User: The target is thiamine diphosphokinase.

Target sequence: MLHPNIVSSASAICLVGGAALRRTAFATVAPYVGGFVGVDSGADHLLAGGITPLAVIGDLDSVSPQARAAFADRLWQIPEQETTDFEKALTRVTAPFVIALGFTGGRMDHALSVLNVMARRPDRGVFLVDGDDVSYLAPQGDSVVDLPAGTRVSLMPLGDVRASVAGVAWPFTDWALHPVGRNSASNMATGGPVRVSAQGPLLVTLPQSCLAAALTGGLRAG

Starting binder sequence: SFEGLNKFERALVLFKEFIDVLENFKGTELEKFRALDRILNEIIKTLDEDEPLPEEDDKQFDKIVSSAAKLYGEWLKEYEKNQ

Predicted structure:
């Protein structure tokens, strides 16, 4: 079922969830987004960071009184219990792409749920930024990420995937990958272009310092 | 050289280098992009250091980092228009 958009933006949007954020989180993503959306208790992070969100979306039961007061004119309560707060927000925001902060630090089941939503909505251009990592789905077909030598590259299938990769220490051509089968979780760039060919949901994970490169490689089929 | 500098002083040196590249870089736009991105990541990385600062310096430190991020974002918008 389609939901009315709460936020519609010509610029990318950062969704901010309630999981712990590093001090670097907002500075890391701020150059790439035109605004922020608080997701439930993620509003508290935005308040603490001095950032006024475009909206606060979720069931709102864990938002502090201070954040409720500060953002009173932009609270959007979504009480249904069929979807996670991440999915509630993602389906009510229209933007060229989305950066997600504060969704994966802590419980494993929450992280798996976020990956599930990303894989079910590959056209949304979601870039998950947490801890030391940025993760995104490789574009269908060919894409290129330009990486320094020694950069870790993880290629993890979220379903049935056929993939090739070059420009890494352990290249491969036309492999069948599966969540309970082959993967390339521990690969490494050799310097310069890393060329990825993918059919199906292939999760790419890079160091967070490669966010600019990830955005270039993750938004365009090459 | 960063010898003898605390993390705030190192961030200030990096910010000066960032501004110099932003204003005076003499290479291609792609080379400029790579330089700005590298320096910004170095500035942001100084936030992860656990060296304590006086409260006034800590507030100025956060302003330096946010200013660099803002300037980079503004430059990126123009860079992307011209690609």
């Amino acid at each position: 079922m389609l939901h009315p958009n709460i936020v519609s933006s010509a610029s990318a949007i950062c969704l901010v969830g309630g999981a712990a954020l590093r001090r670097t989180a907002f500075a890391t993503v701020a150059p790439y987004v035109g605004g922020f959306v608080g997701v439930d208790s993620g509003a508290d992070h935005l308040l603490a960071g001095g950032i006024t969100p475009l909206a606060v979306i979720g069931d709102l039961d864990s938002v502090s009184p201070q954040a409720r007061a500060a953002f009173a004119d932009r609270l959007w309560q979504i009480p249904e219990q069929e979807t996670t707060d991440f999915e509630k927000a993602l389906t009510r925001v229209t933007a060229p792409f989305v950066i997600a902060l504060g969704f994966t630090g802590g419980r494993m089941d929450h992280a798996l749920s976020v990956l599930n939503v990303m894989a079910r909505r590959p056209d949304r251009g979601v870039f998950l930024v947490d801890g030391d990592d940025v993760s995104y789905l490789a574009p269908q077909g060919d894409s290129v990420v330009d990486l320094p030598a020694g950069t870790r590259v993880s290629l993890m299938p979220l379903g049935d995937v056929r993939a090739s990769v070059a420009g890494v220490a352990w290249p491969f051509t036309d492999w069948a990958l599966h969540p309970v089968g082959r993967n390339s979780a521990s690969n490494m760039a050799t310097g310069g272009p890393v060329r990825v060919s993918a059919q199906g949901p292939l999760l790419v994970t890079l160091p967070q310092s490669c966010l600019a490169a990830a955005l270039t490689g993750g938004l365009r089929a090459g | 050289s960063f010898e003898g500098l605390n993390k705030f002083e190192r961030a200030l040196v990096l910010f000066k280098e960032f501004i110099d590249v932003l204003e005076n870089f003499k290479g291609t736009e792609l080379e400029k992009f790579r330089a700005l991105d590298r320096i910004l990541n170095e500035i942001i990385k100084t936030l992860d250091e656990d060296e304590p600062l006086p409260e006034e310096d800590d507030k100025q430190f956060d302003k330096i980092v946010s200013s660099a991020a803002k300037l980079y974002g503004e430059w990126l918008k123009e860079y992307e228009k011209n690609q």

Expert: All structures and effects here come from comparing computed models, not from measurements.

User: Binder Y72, in helix 3, rests against target P31 and Y32. Does the Y72A mutant retain less affinity than the starting design?

Expert: Yes, it is predicted to retain far less, with no reliable binding position. Alanine probably leaves bare the patch that the ring covers.

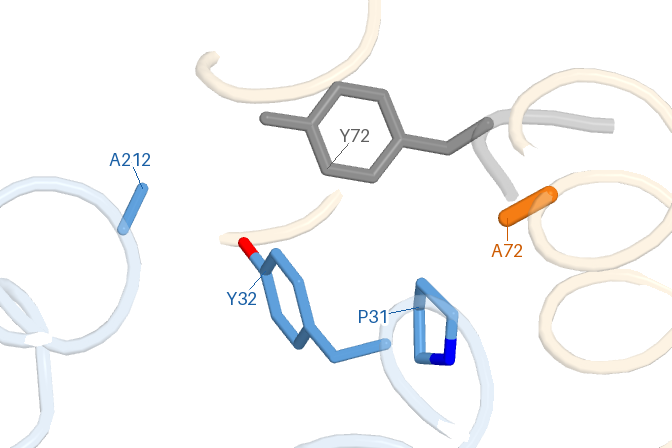
Y72A beside target P31 and Y32, with the old side chain gray, the new one orange and target residues blue. In every panel, a dashed line is a polar contact in that particular model; the text goes by what most predictions agree on, which may be fewer bonds.

User: In helix 2, binder F33 touches target A212, and binder D48 forms a salt bridge with target R22. Does F33K/D48K make a worse binder?

Expert: Yes, predicted binding is much worse, and the placement is uncertain. Lysine may repel target R22 or suit the nonpolar contact poorly.

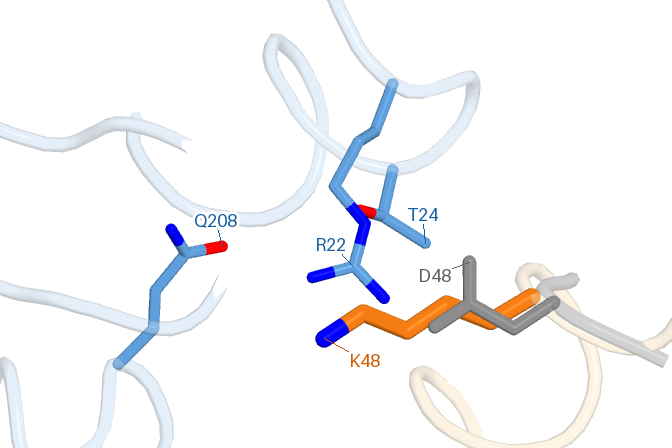
D48K near target R22, overlaid on the earlier pose.

User: F33I/D58L alters that A212 contact and a helix 3 salt bridge to target R23. Should I expect binding to stay intact or change?

Expert: Expect a large change for the worse, with no clear docking. Losing the charge pair is a plausible cause, though losing the ring could also matter.

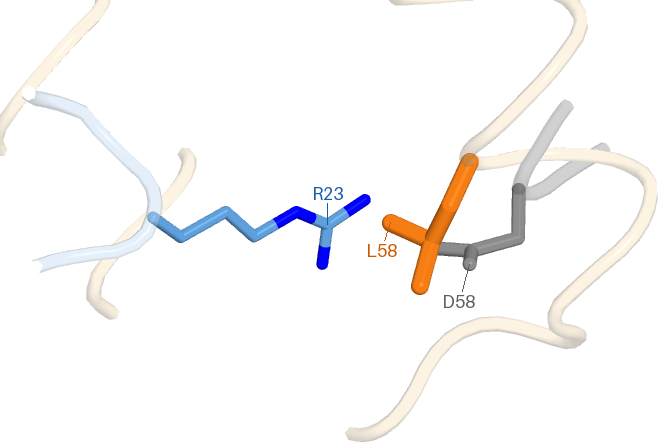
D58L near target R23, overlaid on the earlier pose.

User: Binder E42, in helix 2, has no steady target contact, while D58 pairs with target R23. Does E42K/D58E retain less affinity?

Expert: Yes, far less is predicted, and no dependable complex emerges. Glutamate keeps the charge at 58, so its extra length or the charge reversal at 42 may be responsible.

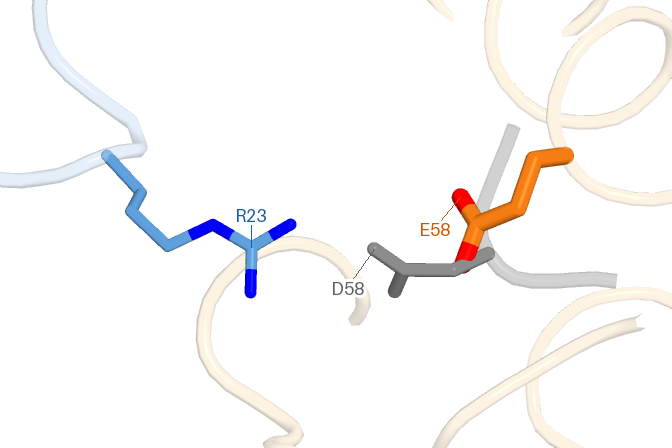
D58E beside target R23.

User: In helix 2, binder R34 pairs with target D146, and binder L47 leans on target R23 and T24. Is binding worse after R34Y/L47R?

Expert: Yes, much worse in the prediction, which cannot place the binder reliably. Tyrosine gives up a salt bridge, and the new arginine may repel target R23.

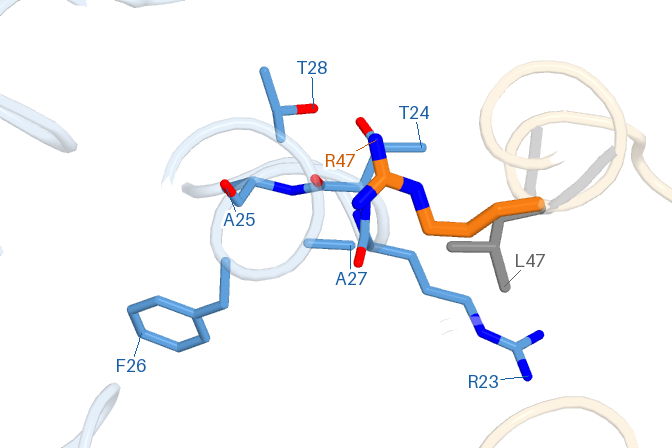
L47R near target R23 and T24, overlaid on the earlier pose.

User: L47A alone shortens that side chain beside target R23 and T24. Does it leave binding intact or change it?

Expert: It changes predicted binding for the better, and this mutant becomes the working design. A47 only grazes those residues, but binder I44 now meets target T28, binder D48 hydrogen-bonds to target T24, and binder A69 reaches target A27. Less bulk may let the helices settle more snugly.

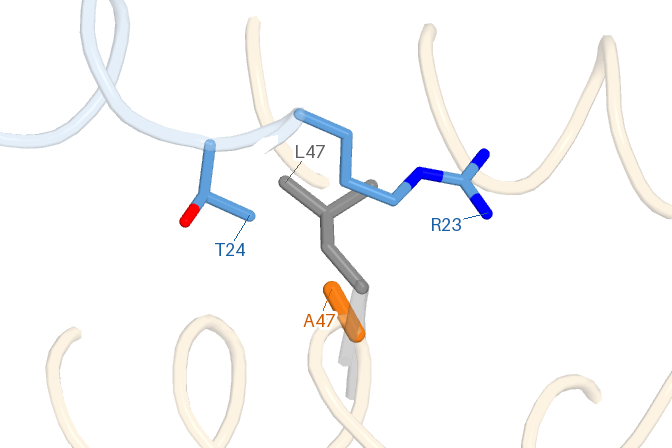
L47A beside target R23 and T24.

User: Binder N41, in helix 2, touches target S209 and hydrogen-bonds to its backbone, while binder D48 engages target R22 and T24. Does N41Y/D48E retain less affinity than the working design?

Expert: Yes, predicted affinity falls sharply, with no trustworthy pose. Both replacements are larger and may upset closely spaced polar contacts.

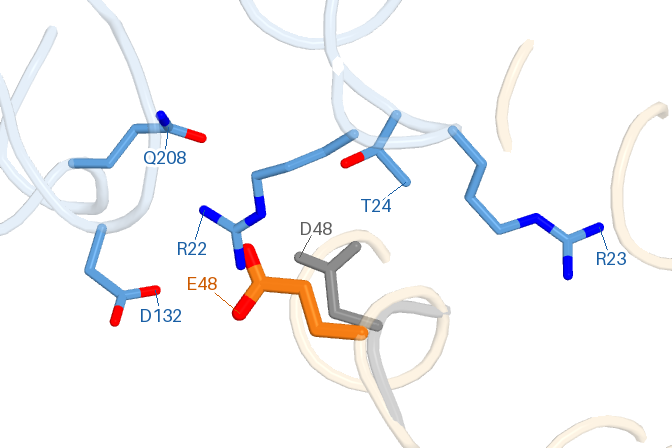
D48E near target R22 and T24, overlaid on the earlier pose.

User: Binder K7, in helix 1, lies near the similarly charged target R23, and binder I44, in helix 2, contacts target T24 and T28. Does K7W/I44L make a worse binder?

Expert: No, it is predicted to bind better, and both mutations join the working design. W7 brushes target R23, and L44 keeps the same partners. Target R23 gains a backbone hydrogen bond with binder D58 and packing from binder F61, although binder D48 loses its hydrogen bond to target T24. Relief of charge repulsion is a likely contributor, but neither mutation is tested alone.

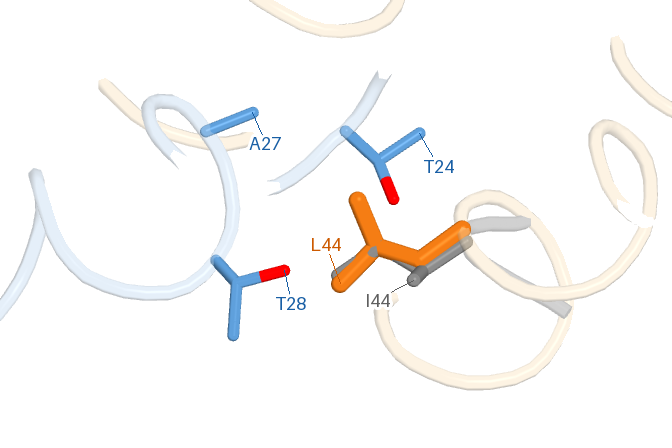
I44L beside target T24, A27 and T28.

User: In helix 3, binder D58 holds target R23, and binder A69 sits against target A27 and P31. Should I expect D58Q/A69R to preserve binding or change it?

Expert: Expect it to become far worse, with the docking unresolved. Glutamine cannot keep the salt bridge, and arginine probably crowds the space alanine fills.

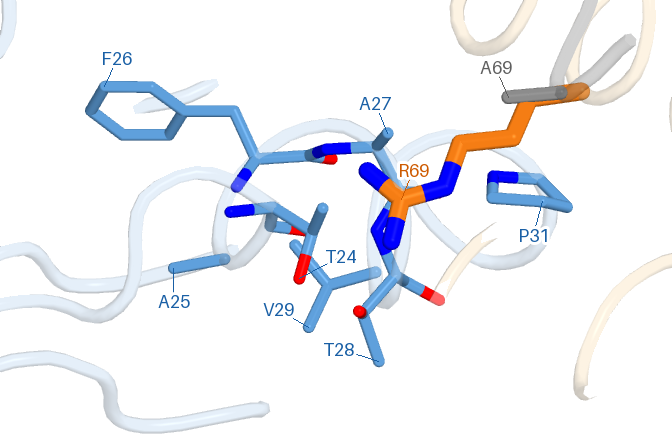
A69R near target A27 and P31, overlaid on the earlier pose.

User: Binder E55, in helix 3, makes no lasting contact with the target. Does E55P retain less affinity?

Expert: No, predicted affinity is about the same. Proline also makes no steady contact, which may explain the tolerance. It is not carried forward.

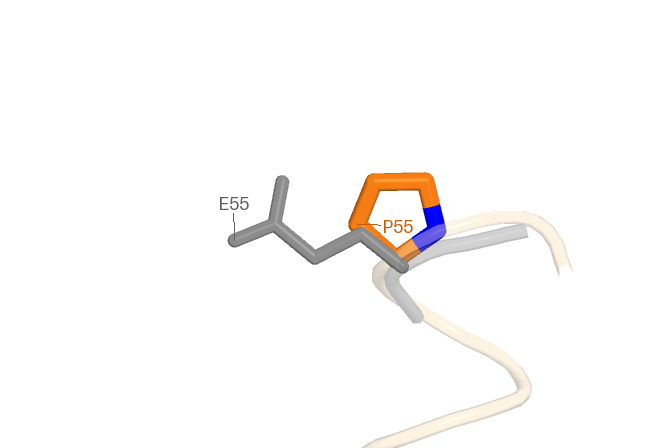
E55P, with no target residue close enough to draw.

User: Binder R34 bridges to target D146, and its helix 2 neighbor D37 skims target Y32, S209 and A212. Is binding worse after R34P/D37M?

Expert: Yes, modelled binding is far worse, without a settled pose. Proline removes the salt bridge and may distort the helix; methionine's share is unknown.

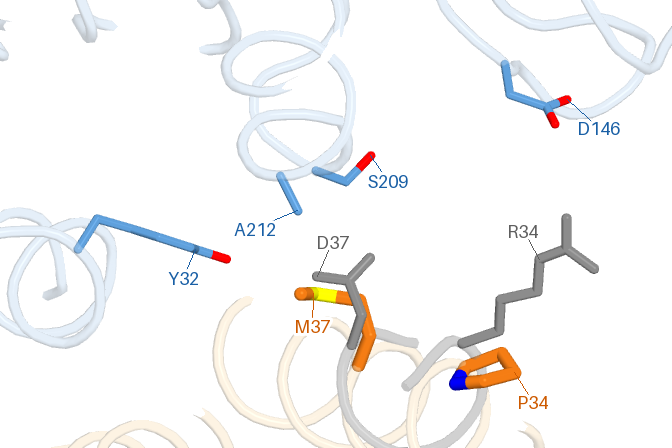
R34P/D37M with target Y32, D146, S209 and A212.

User: Y72I puts a branched side chain where tyrosine meets target P31 and Y32. Does binding stay intact or change?

Expert: It is predicted to change greatly for the worse, leaving no convincing complex. Together with Y72A, this suggests that being nonpolar is not enough without tyrosine's reach or flat ring.

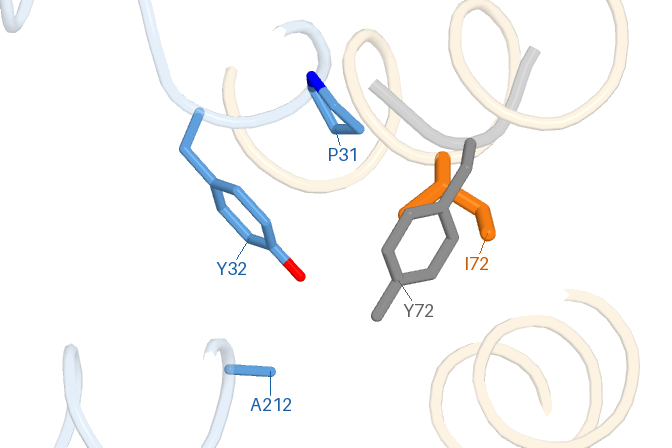
Y72I near target P31 and Y32, overlaid on the earlier pose.

User: Y72W/G73F replaces that same tyrosine and the adjacent glycine, which lightly touches target P31. Does this mutant retain less affinity?

Expert: Yes, far less by prediction, and its position is uncertain. Two bulky rings may overfill the space, though this does not show how tryptophan alone would fare.

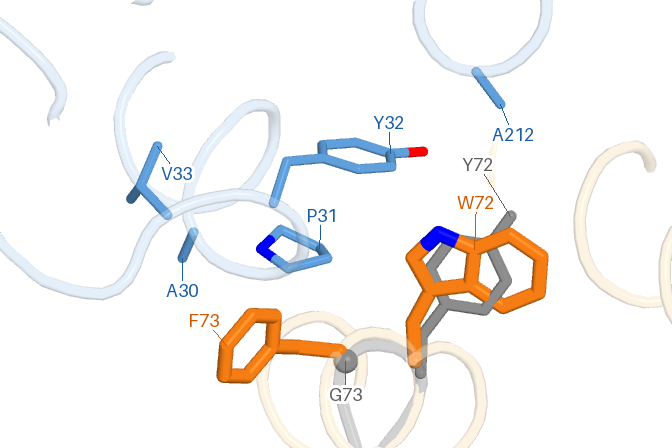
Y72W/G73F near target P31 and Y32, overlaid on the earlier pose.

User: Binder D37 skims target Y32, S209 and A212, while binder F61, in helix 3, presses on target R23 and T24. Does D37P/F61D make a worse binder?

Expert: Yes, a much worse one in the model, with no reliable placement. Proline may disrupt helix 2, and aspartate probably cannot replace the ring's packing, even beside an arginine.

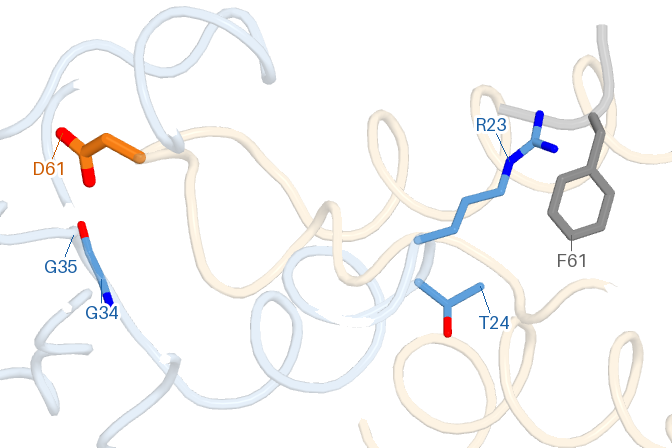
F61D near target R23 and T24, overlaid on the earlier pose.

User: Binder D62, in helix 3, forms a salt bridge with target R23, and binder A69 touches target A27 and P31. Should I expect D62A/A69V to leave binding intact?

Expert: No, expect a large loss, with no well-defined complex. The missing charge, valine's extra bulk or both could account for it.

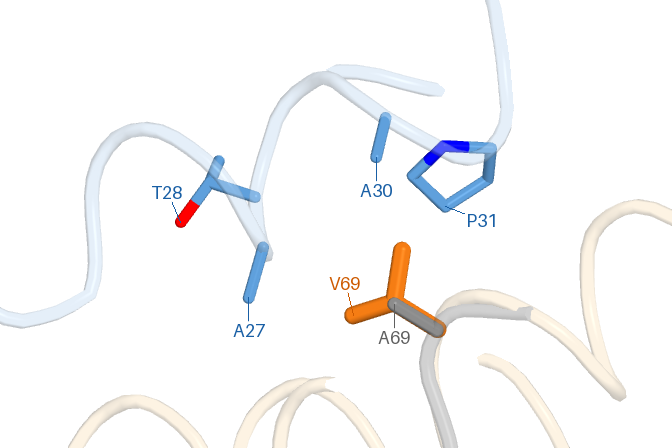
A69V near target A27 and P31, overlaid on the earlier pose.

User: Binder N41 hydrogen-bonds to target S209, and binder L44 rests on target T24 and T28. Does N41G/L44T retain less affinity?

Expert: Yes, computed affinity is far lower, and the docking is unclear. Glycine loses the side-chain hydrogen bond, threonine offers less nonpolar surface, and both may weaken the helix.

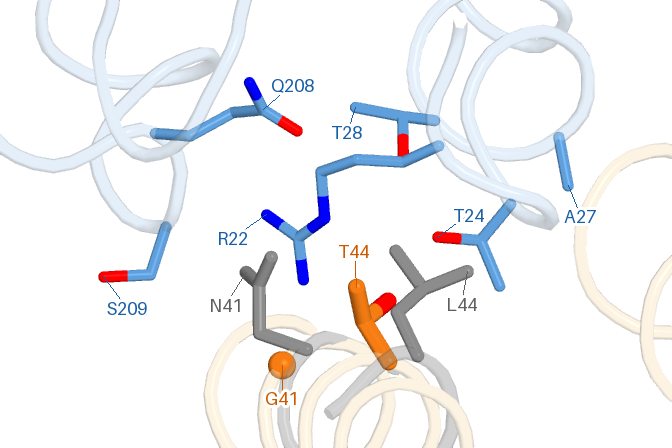
N41G/L44T near target T24, T28 and S209, overlaid on the earlier pose.

User: Neither binder L40, in helix 2, nor S66, in helix 3, contacts the target steadily. Is binding worse after L40F/S66N?

Expert: No, it is predicted to be better, and both mutations are kept. F40 lies against target P31, while N66 just reaches target A27. The ring plausibly extends the nonpolar interface, but the two contributions cannot be separated.

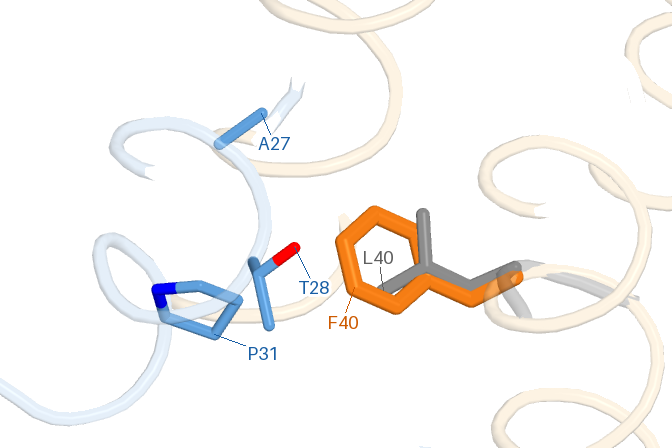
L40F beside target A27, T28 and P31.

User: Which design is best overall, and what does this target want from a binder?

Expert: The best carries K7W/L40F/I44L/L47A/S66N and is predicted to bind far better than the start, in a confidently modelled complex.

Its sequence is: SFEGLNWFERALVLFKEFIDVLENFKGTELEKFRALDRIFNEILKTADEDEPLPEEDDKQFDKIVNSAAKLYGEWLKEYEKNQ

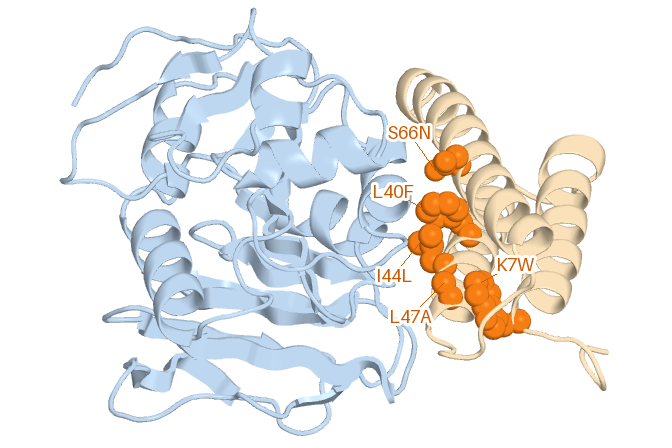
The final complex, with the target pale blue, the binder pale orange and side chains that differ from the start as orange spheres.

The predictions favor an interface carried by helices 2 and 3, with charges that complement the target: binder D58 and D62 for target R23, D48 for target R22, and R34 for target D146. Binder N41 adds a hydrogen bond to the backbone of target S209.

They also favor nonpolar side chains sized to their sites. The binder's F40 and Y72 rings cover target P31, F61 lies on target R23 and T24, and F33 meets target A212. Binder L44 fits target T24 and T28, L76 meets target Y32, and V65 and the small A69 sit against target A27.

Single mutations give the firmest advice: keep tyrosine at 72 over alanine or isoleucine, and prefer alanine to leucine at 47. More tentatively, the paired mutations argue against positive charge near target R22 and R23, lost salt bridges, extra bulk at binder positions 69 and 73, and proline or glycine along the contact face of helix 2.